Mutating a minibinder against a MarR family transcriptional regulator

Target, a MarR family transcriptional regulator from Bifidobacterium: MGFEQEAVSELYASVCGNRSKMQREFTRGAHGEQFVLRELSIKGTQSPSQLAAALQTSSGRISTVLSALEKKGWVTRDIDPEDRRIIRVNLTDSGREQSRRMMDEMRSAICWIFSQMGERRTRAFVELLSEFTTYMSICHPGQPRPTAEQVSEAFAERDRRVAEHMPDGRARGDER

Starting binder: DIEKEKNKAISILKKLEKIEKELKKKEKKDPDDEKVKSALKVVDFQIGLVLIEIYLLNYIAAVIYQ

In silico complex, binder last:
């Protein structure tokens, strides 16, 4: 067995090895509450049916989420003055601040993760991901392998995209 | 947009969870079914990937679109 097949096995194990923990945290993390606060922060006042459709969930589940948010003082519900059958869900100032805090916590988490890996390994991880995805974009099962020229063109295009998006002052290494 | 892509990924996750439950029931009824074993390995990987996608979309939103 060559290192290529071993790497596939390790990739599988890496993706699957923490799946249960990630799934439990996603479920426990009040995804519905976080989603509703973000939706209201970005799009403004909405109805429960609009929120249920956006979250792709039942009216019963969204009602439970909205009740929890209302108890925390993060949203209010009132009747639409132009159509008494429509309930308006409003974000409070406290709910807006909670939404901002949730986003700050998310940013802090990813920054902490990269800080633990260190700058050198974080930059290497991003470069290797970029390289891997570049090869994936031109290597198609059932088709001939790309030529050396096709590989060179794909990486040249990738380098141009990276240079256009990089903050000034960072040298771009050229490796394969 | 990022919120739209997150909702799509969450929808896929829900479908995959349902498929996994059905496959696990089949596995209990016939533990030596190689097709079921293979399908479970694929679904396990797919769930892992979609969860990673959802987390990354959240991070991207928090860093870039702040």
């Amino acid at each position: 067995m060559g290192f290529e097949q071993e790497a596939v096995s390790e990739l599988y194990a890496s993706v699957c090895g923490n799946r249960s923990k990630m799934q439990r945290e996603f479920t426990r993390g009040a995804h519905g509450e976080q989603f509703v606060l973000r939706e209201l922060s970005i799009k403004g006042t909405q109805s429960p049916s609009q929120l249920a459709a956006a979250l792709q969930t039942s009216s019963g589940r969204i009602s439970t989420v909205l009740s929890a948010l209302e108890k925390k003082g993060w949203v209010t519900r009132d009747i639409d003055p132009e159509d008494r059958r429509i309930i308006r869900v409003n974000l409070t100032d406290s709910g807006r601040e909670q939404s901002r805090r949730m986003m700050d916590e998310m940013r802090s988490a990813i920054c902490w993760i990269f800080s633990q890996m260190g700058e050198r390994r974080t930059r290497a991880f991003v470069e290797l991901l970029s390289e891997f995805t570049t090869y994936m974009s031109i290597c198609h099962p059932g088709q001939p392998r790309p030529t050396a020229e096709q590989v060179s063109e794909a990486f040249a295009e990738r380098d141009r995209r990276v240079a256009e998006h990089m903050p000034d002052g960072r040298a771009r290494g050229d490796e394969r | 947009d990022i919120e739209k892509e997150k909702n799509k990924a969450i929808s896929i996750l829900k479908k995959l969870e349902k498929i996994e439950k059905e496959l696990k029931k089949k596995e209990k009824k016939d533990p030596d079914d190689e097709k079921v074993k293979s399908a479970l390995k694929v679904v396990d990987f797919q769930i892992g990937l979609v969860l990673i996608e959802i987390y990354l979309l959240n991070y991207i939103a928090a860093v870039i679109y702040q």

Every structure and binding outcome here comes from computation rather than experiment.

1. Q: Binder E17 hydrogen-bonds to target Q23, and binder K41 grazes target Y12. If I introduce E17→Q and K41→L, does predicted binding go down?

A: Yes, it drops, so the parent sequence stays. Q17 only brushes Q23, and L41 gets no closer hold on Y12. The lost hydrogen bond may contribute, but this round cannot separate the mutations.

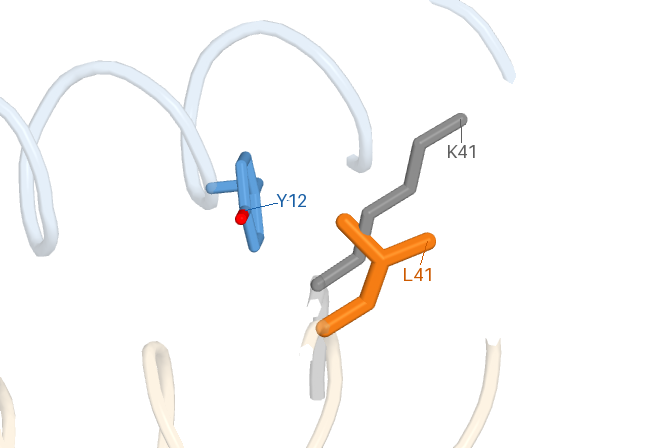
K41→L beside target Y12, with the old side chain gray, the new one orange and target residues blue. The close-ups each come from a single predicted structure, whose polar contacts are dashed; the text goes by what most predictions agree on, which may be fewer bonds.

2. Q: Binder K41 grazes target Y12, and binder G48 lightly touches target V15, R19 and M22. Judge the K41→M, G48→S variant: does modelled binding drop?

A: No, it climbs, and this becomes the parent sequence. M41 makes a backbone hydrogen bond to Y12, while S48 nestles against V15, C16 and R19. Serine may fill space that glycine leaves empty, though either mutation could be responsible.

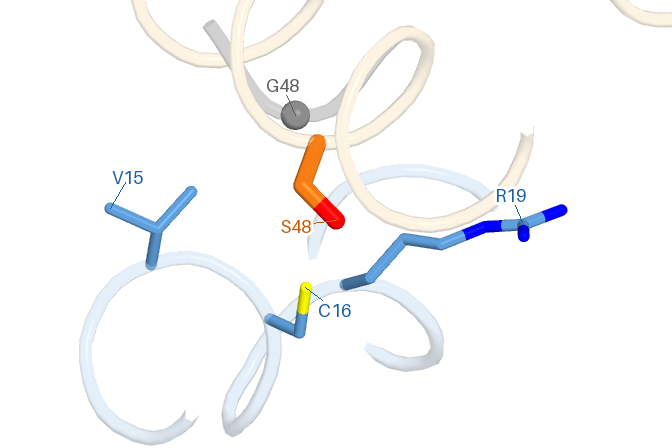
G48→S with target V15, C16 and R19.

3. Q: Binder I10 rests on target F26, and binder F45 covers target Y12, V15 and C16. Is I10→T with F45→Y predicted to give a stronger binder, a weaker binder or no change?

A: A far weaker predicted binder, which is discarded. T10 scarcely reaches F26, while Y45 keeps the same partners. Reduced hydrophobic contact at F26, a poorly accommodated tyrosine hydroxyl, or both could explain it.

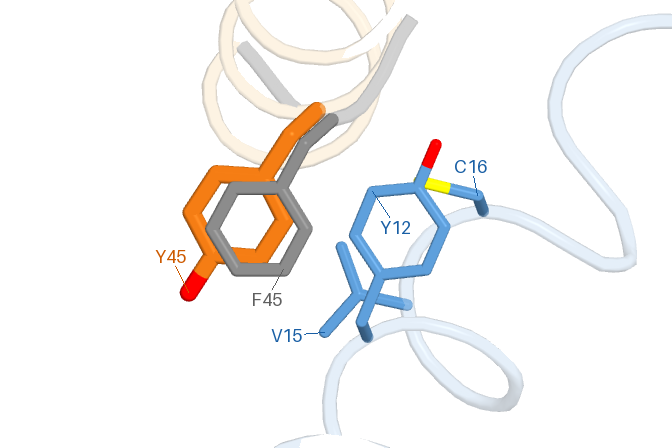
F45→Y with target Y12, V15 and C16.

4. Q: Binder E3 and D44 form salt bridges with target R38 and R19, respectively, and binder F45 covers target Y12, V15 and C16. How is computed binding affected by E3→N, D44→N and F45→R?

A: Very negatively, so the parent sequence stays. No reliable bound arrangement emerges. Placing charged arginine on a largely hydrophobic patch is a plausible cause, though it is not tested alone.

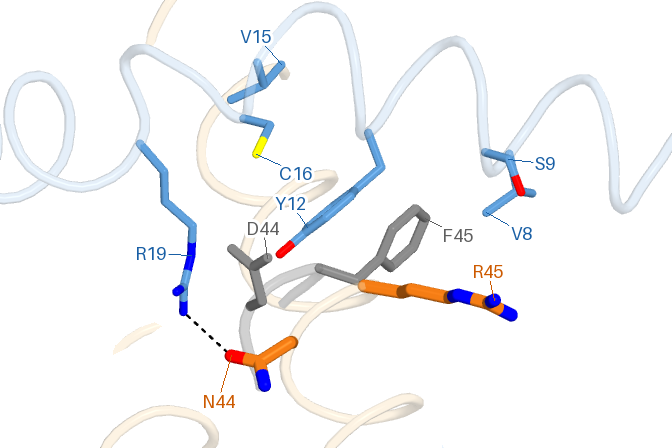
F45→R and D44→N with target V8, S9, Y12, V15, C16 and R19.

5. Q: Binder E20 forms a salt bridge with target R19, and binder L51 lies against target M22, Q23 and F26. Is E20→Y with L51→F harmful or helpful?

A: Very harmful, the prediction suggests, and neither is kept. The binder cannot be placed with confidence. Tyrosine removes the charge pairing, and phenylalanine may be too bulky for leucine's site.

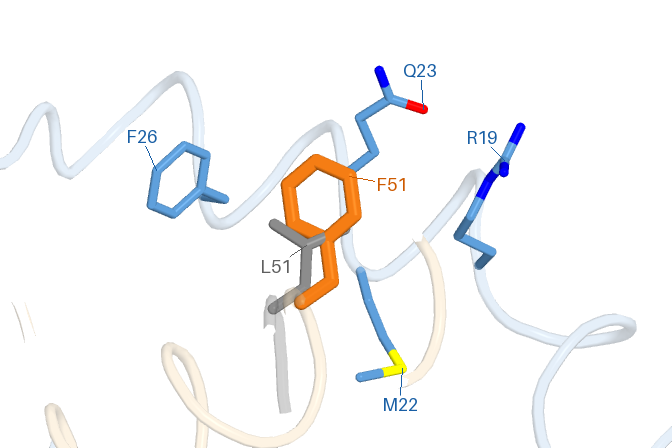
L51→F with target R19, M22, Q23 and F26.

6. Q: Binder E20 pairs with target R19, and binder I54 leans on target F26. How does the E20→V, I54→M variant compare with the parent sequence?

A: It is predicted to underperform badly and is dropped. Its placement is uncertain. Losing the charge at position 20 is common to this round and the previous one, which suggests the salt bridge matters without clearing M54.

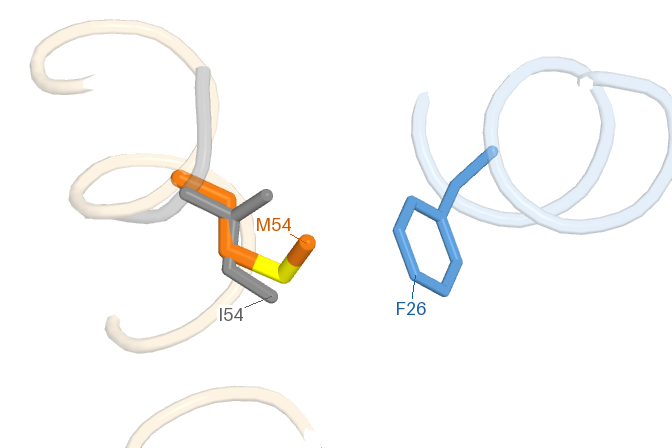
I54→M with target F26, the variant laid onto the earlier design's pose.

7. Q: Binder L13 sits against target F26, while binder Y65 has no consistent partner. If I introduce L13→Q and Y65→F, does predicted binding go down?

A: Yes, it drops steeply, and both are rejected. There is no dependable model of the complex. Polar glutamine may disrupt the hydrophobic cluster around F26, although F65 could also contribute.

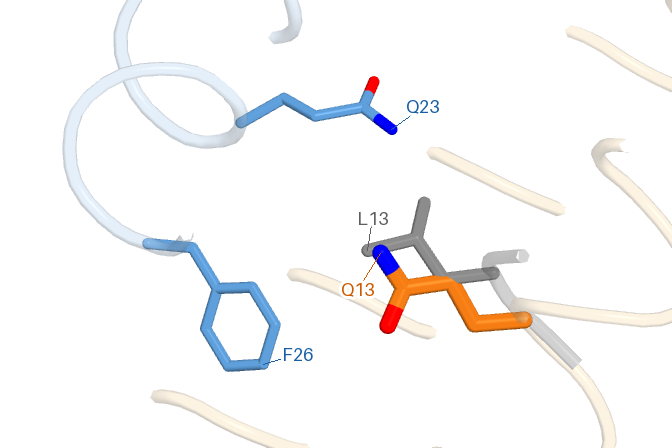
L13→Q with target Q23 and F26.

8. Q: Binder K6 has no lasting target contact, D44 touches target C16 and pairs with R19, and binder N58 meets target M106. Judge the K6→I, D44→N, N58→E variant: does modelled binding drop?

A: No, it climbs, and all three enter the parent sequence. I6 rests on target F35, N44 hydrogen-bonds to target Y12 and R19, and E58 stays against M106. Binder Y65 also reaches target I42. Added hydrophobic contact may help, and the salt bridge at position 44 appears dispensable.

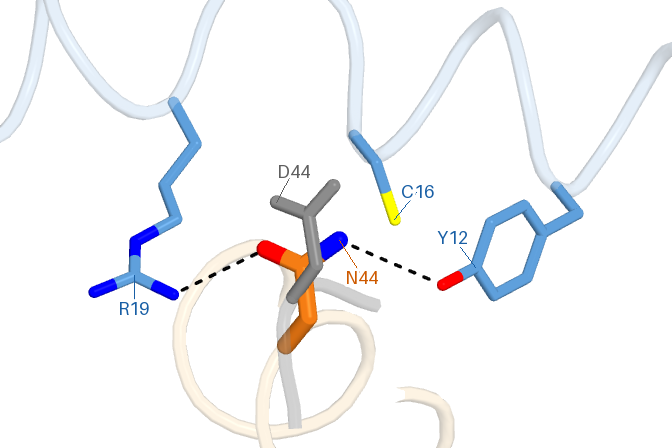
D44→N with target Y12, C16 and R19.

9. Q: Binder E20 pairs with target R19, and binder Y55 hydrogen-bonds to the backbone of target M22 and F26. Which prediction fits E20→D with Y55→F: stronger, weaker or no change?

A: Essentially no change, so the parent sequence stays. D20 preserves the salt bridge, while F55 loses the hydrogen bonds but lies against target M22, E25 and F26. Charge seems to matter more than length at position 20.

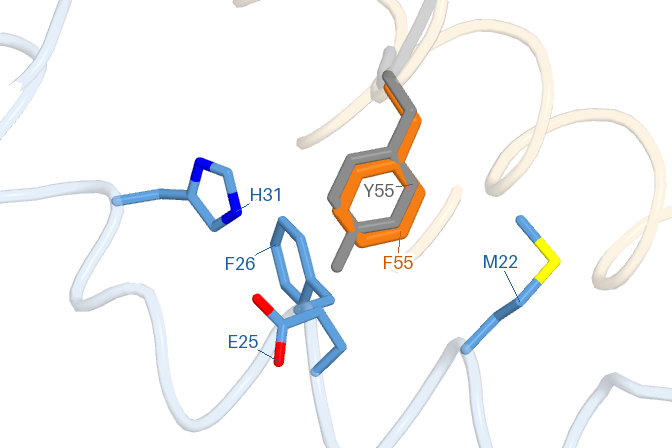
Y55→F with target M22, E25, F26 and H31.

10. Q: Binder E3 pairs with target R38 and touches I42, while binder Y55 bonds to the target backbone at M22 and F26. How is computed binding affected by E3→Q and Y55→R?

A: Positively, and both are carried forward. Q3 lies against target F35 and R38, hydrogen-bonding to R38, E39 and the F35 backbone. R55 only skims target E25 and M106. Glutamine both donates and accepts hydrogen bonds, which may suit this patch of mixed charge, though its effect is not isolated.

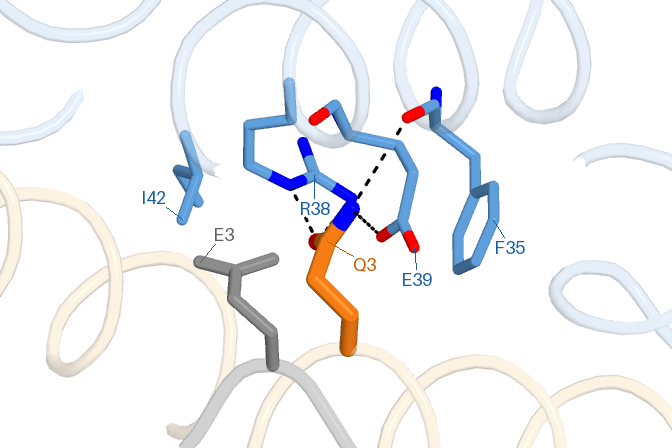
E3→Q with target F35, R38, E39 and I42.

11. Q: Binder E17 hydrogen-bonds to target Q23, and binder V63 grazes target R107. Is E17→L with V63→F harmful or helpful?

A: Neither, by prediction, so the parent sequence stays. L17 loses the hydrogen bond, while F63 settles against target R107 and I110. Binder D1 and Q3 also lose contacts. Gains and losses may cancel, or each may matter little.

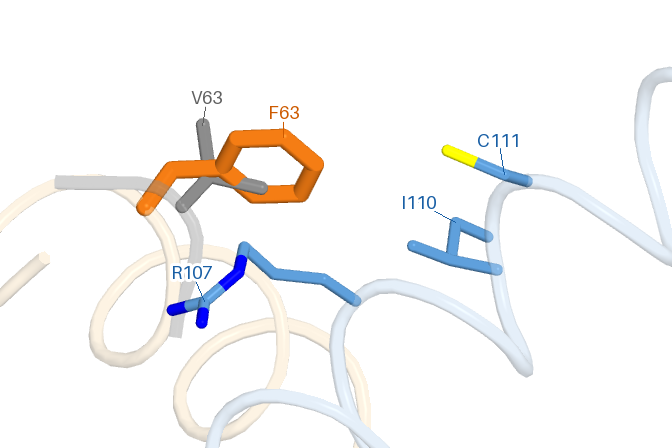
V63→F with target R107, I110 and C111.

12. Q: Binder L13 meets target F26, binder S48 fits against target V15, C16 and R19, and binder Q66 hydrogen-bonds to target R107. How does the L13→I, S48→E, Q66→L variant compare with the parent sequence?

A: It is expected to fall far short and is discarded. I13 loses F26, and L66 hardly reaches R107. E48 keeps its neighbours and bonds to the R19 backbone, but burying a larger, charged group may be costly. Any of these could contribute.

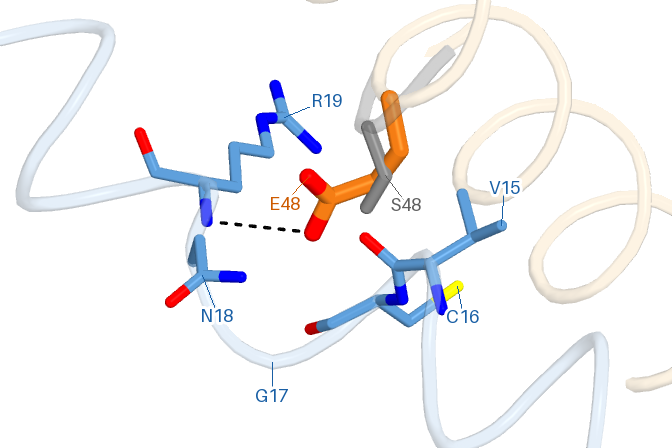
S48→E with target V15, C16, G17, N18 and R19.

13. Q: Binder N7 hydrogen-bonds to target Q56 and the L55 backbone, binder E53 has no regular target partner, and binder V63 grazes target R107. If I introduce N7→S, E53→I and V63→F, does predicted binding go down?

A: No, it holds about steady, and the parent sequence stays. S7 keeps those bonds and adds one to the target A54 backbone, I53 remains uninvolved, and F63 again meets R107 and I110. The extra contacts bring no evident gain.

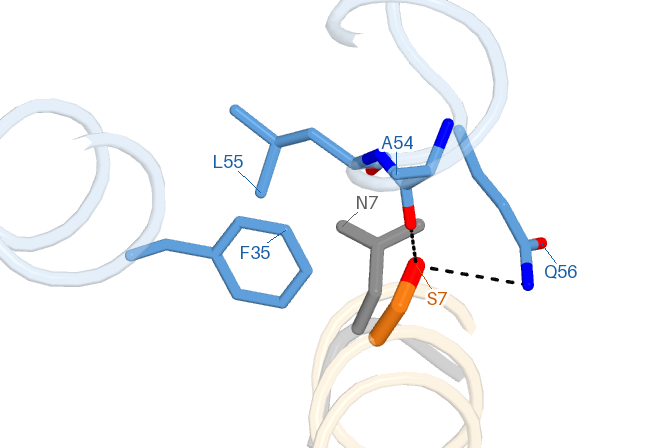
N7→S with target F35, A54, L55 and Q56.

14. Q: Binder N7 bonds to target L55 and Q56, while binder M41 rests on target Y12 and makes a backbone hydrogen bond to it. Judge the N7→W, M41→G variant: does modelled binding drop?

A: No, it stays roughly level, and neither is adopted. W7 trades hydrogen bonds for contact with target H31, G32, F35 and L55, perhaps an even exchange. G41 retains the backbone bond, which needs no side chain.

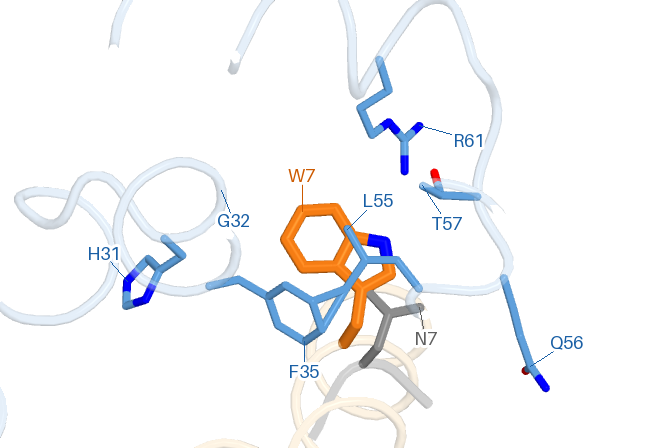
N7→W with target H31, G32, F35, L55, Q56, T57 and R61.

15. Q: Binder N44 hydrogen-bonds to target Y12 and R19, and binder F45 covers target Y12, V15 and C16. Which prediction fits N44→M with F45→I: stronger, weaker or no change?

A: A much weaker predicted binder, so the parent sequence stays. M44 makes only glancing contacts, and I45 retains just Y12. Lost hydrogen bonds and reduced hydrophobic coverage are both plausible causes.

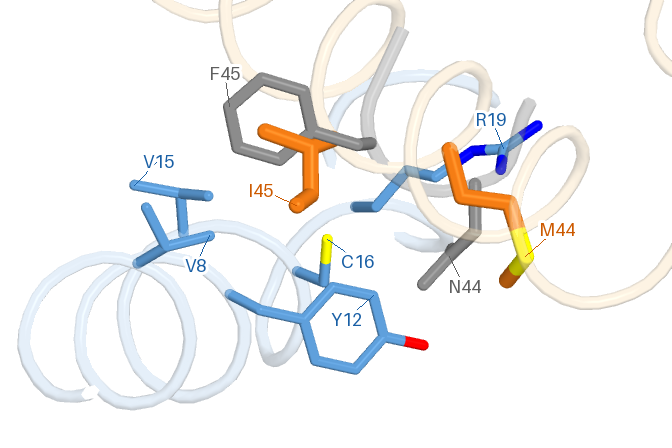
F45→I and N44→M with target V8, Y12, V15, C16 and R19.

The best design comes from round 10 and is predicted to bind far better than the start. It carries E3→Q, K6→I, K41→M, D44→N, G48→S, Y55→R and N58→E: DIQKEINKAISILKKLEKIEKELKKKEKKDPDDEKVKSALMVVNFQISLVLIEIRLLEYIAAVIYQ

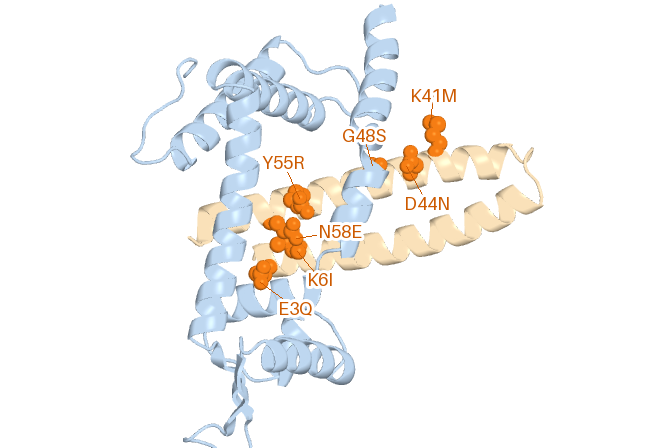
The final complex, with the target pale blue, the binder pale orange and side chains that differ from the start as orange spheres.

Because mutations always come in groups, this target's preferences are inferences. The predictions favor hydrophobic binder residues I10, L13, L51 and I54 around target F26, with phenylalanine at 45 and a small serine at 48 against target V15 and C16. They also favor an acid at binder position 20 and a hydrogen-bonding residue at 44, both facing target R19, and glutamine at 3 beside target R38 and E39. Binder Y59 and A62 rest on target M106 but are never varied.

Binder positions 7, 55 and 63 appear tolerant. The predictions argue against removing the charge at 20, putting polar residues at 10 or 13, replacing F45, or enlarging the side chains at 48 and 51.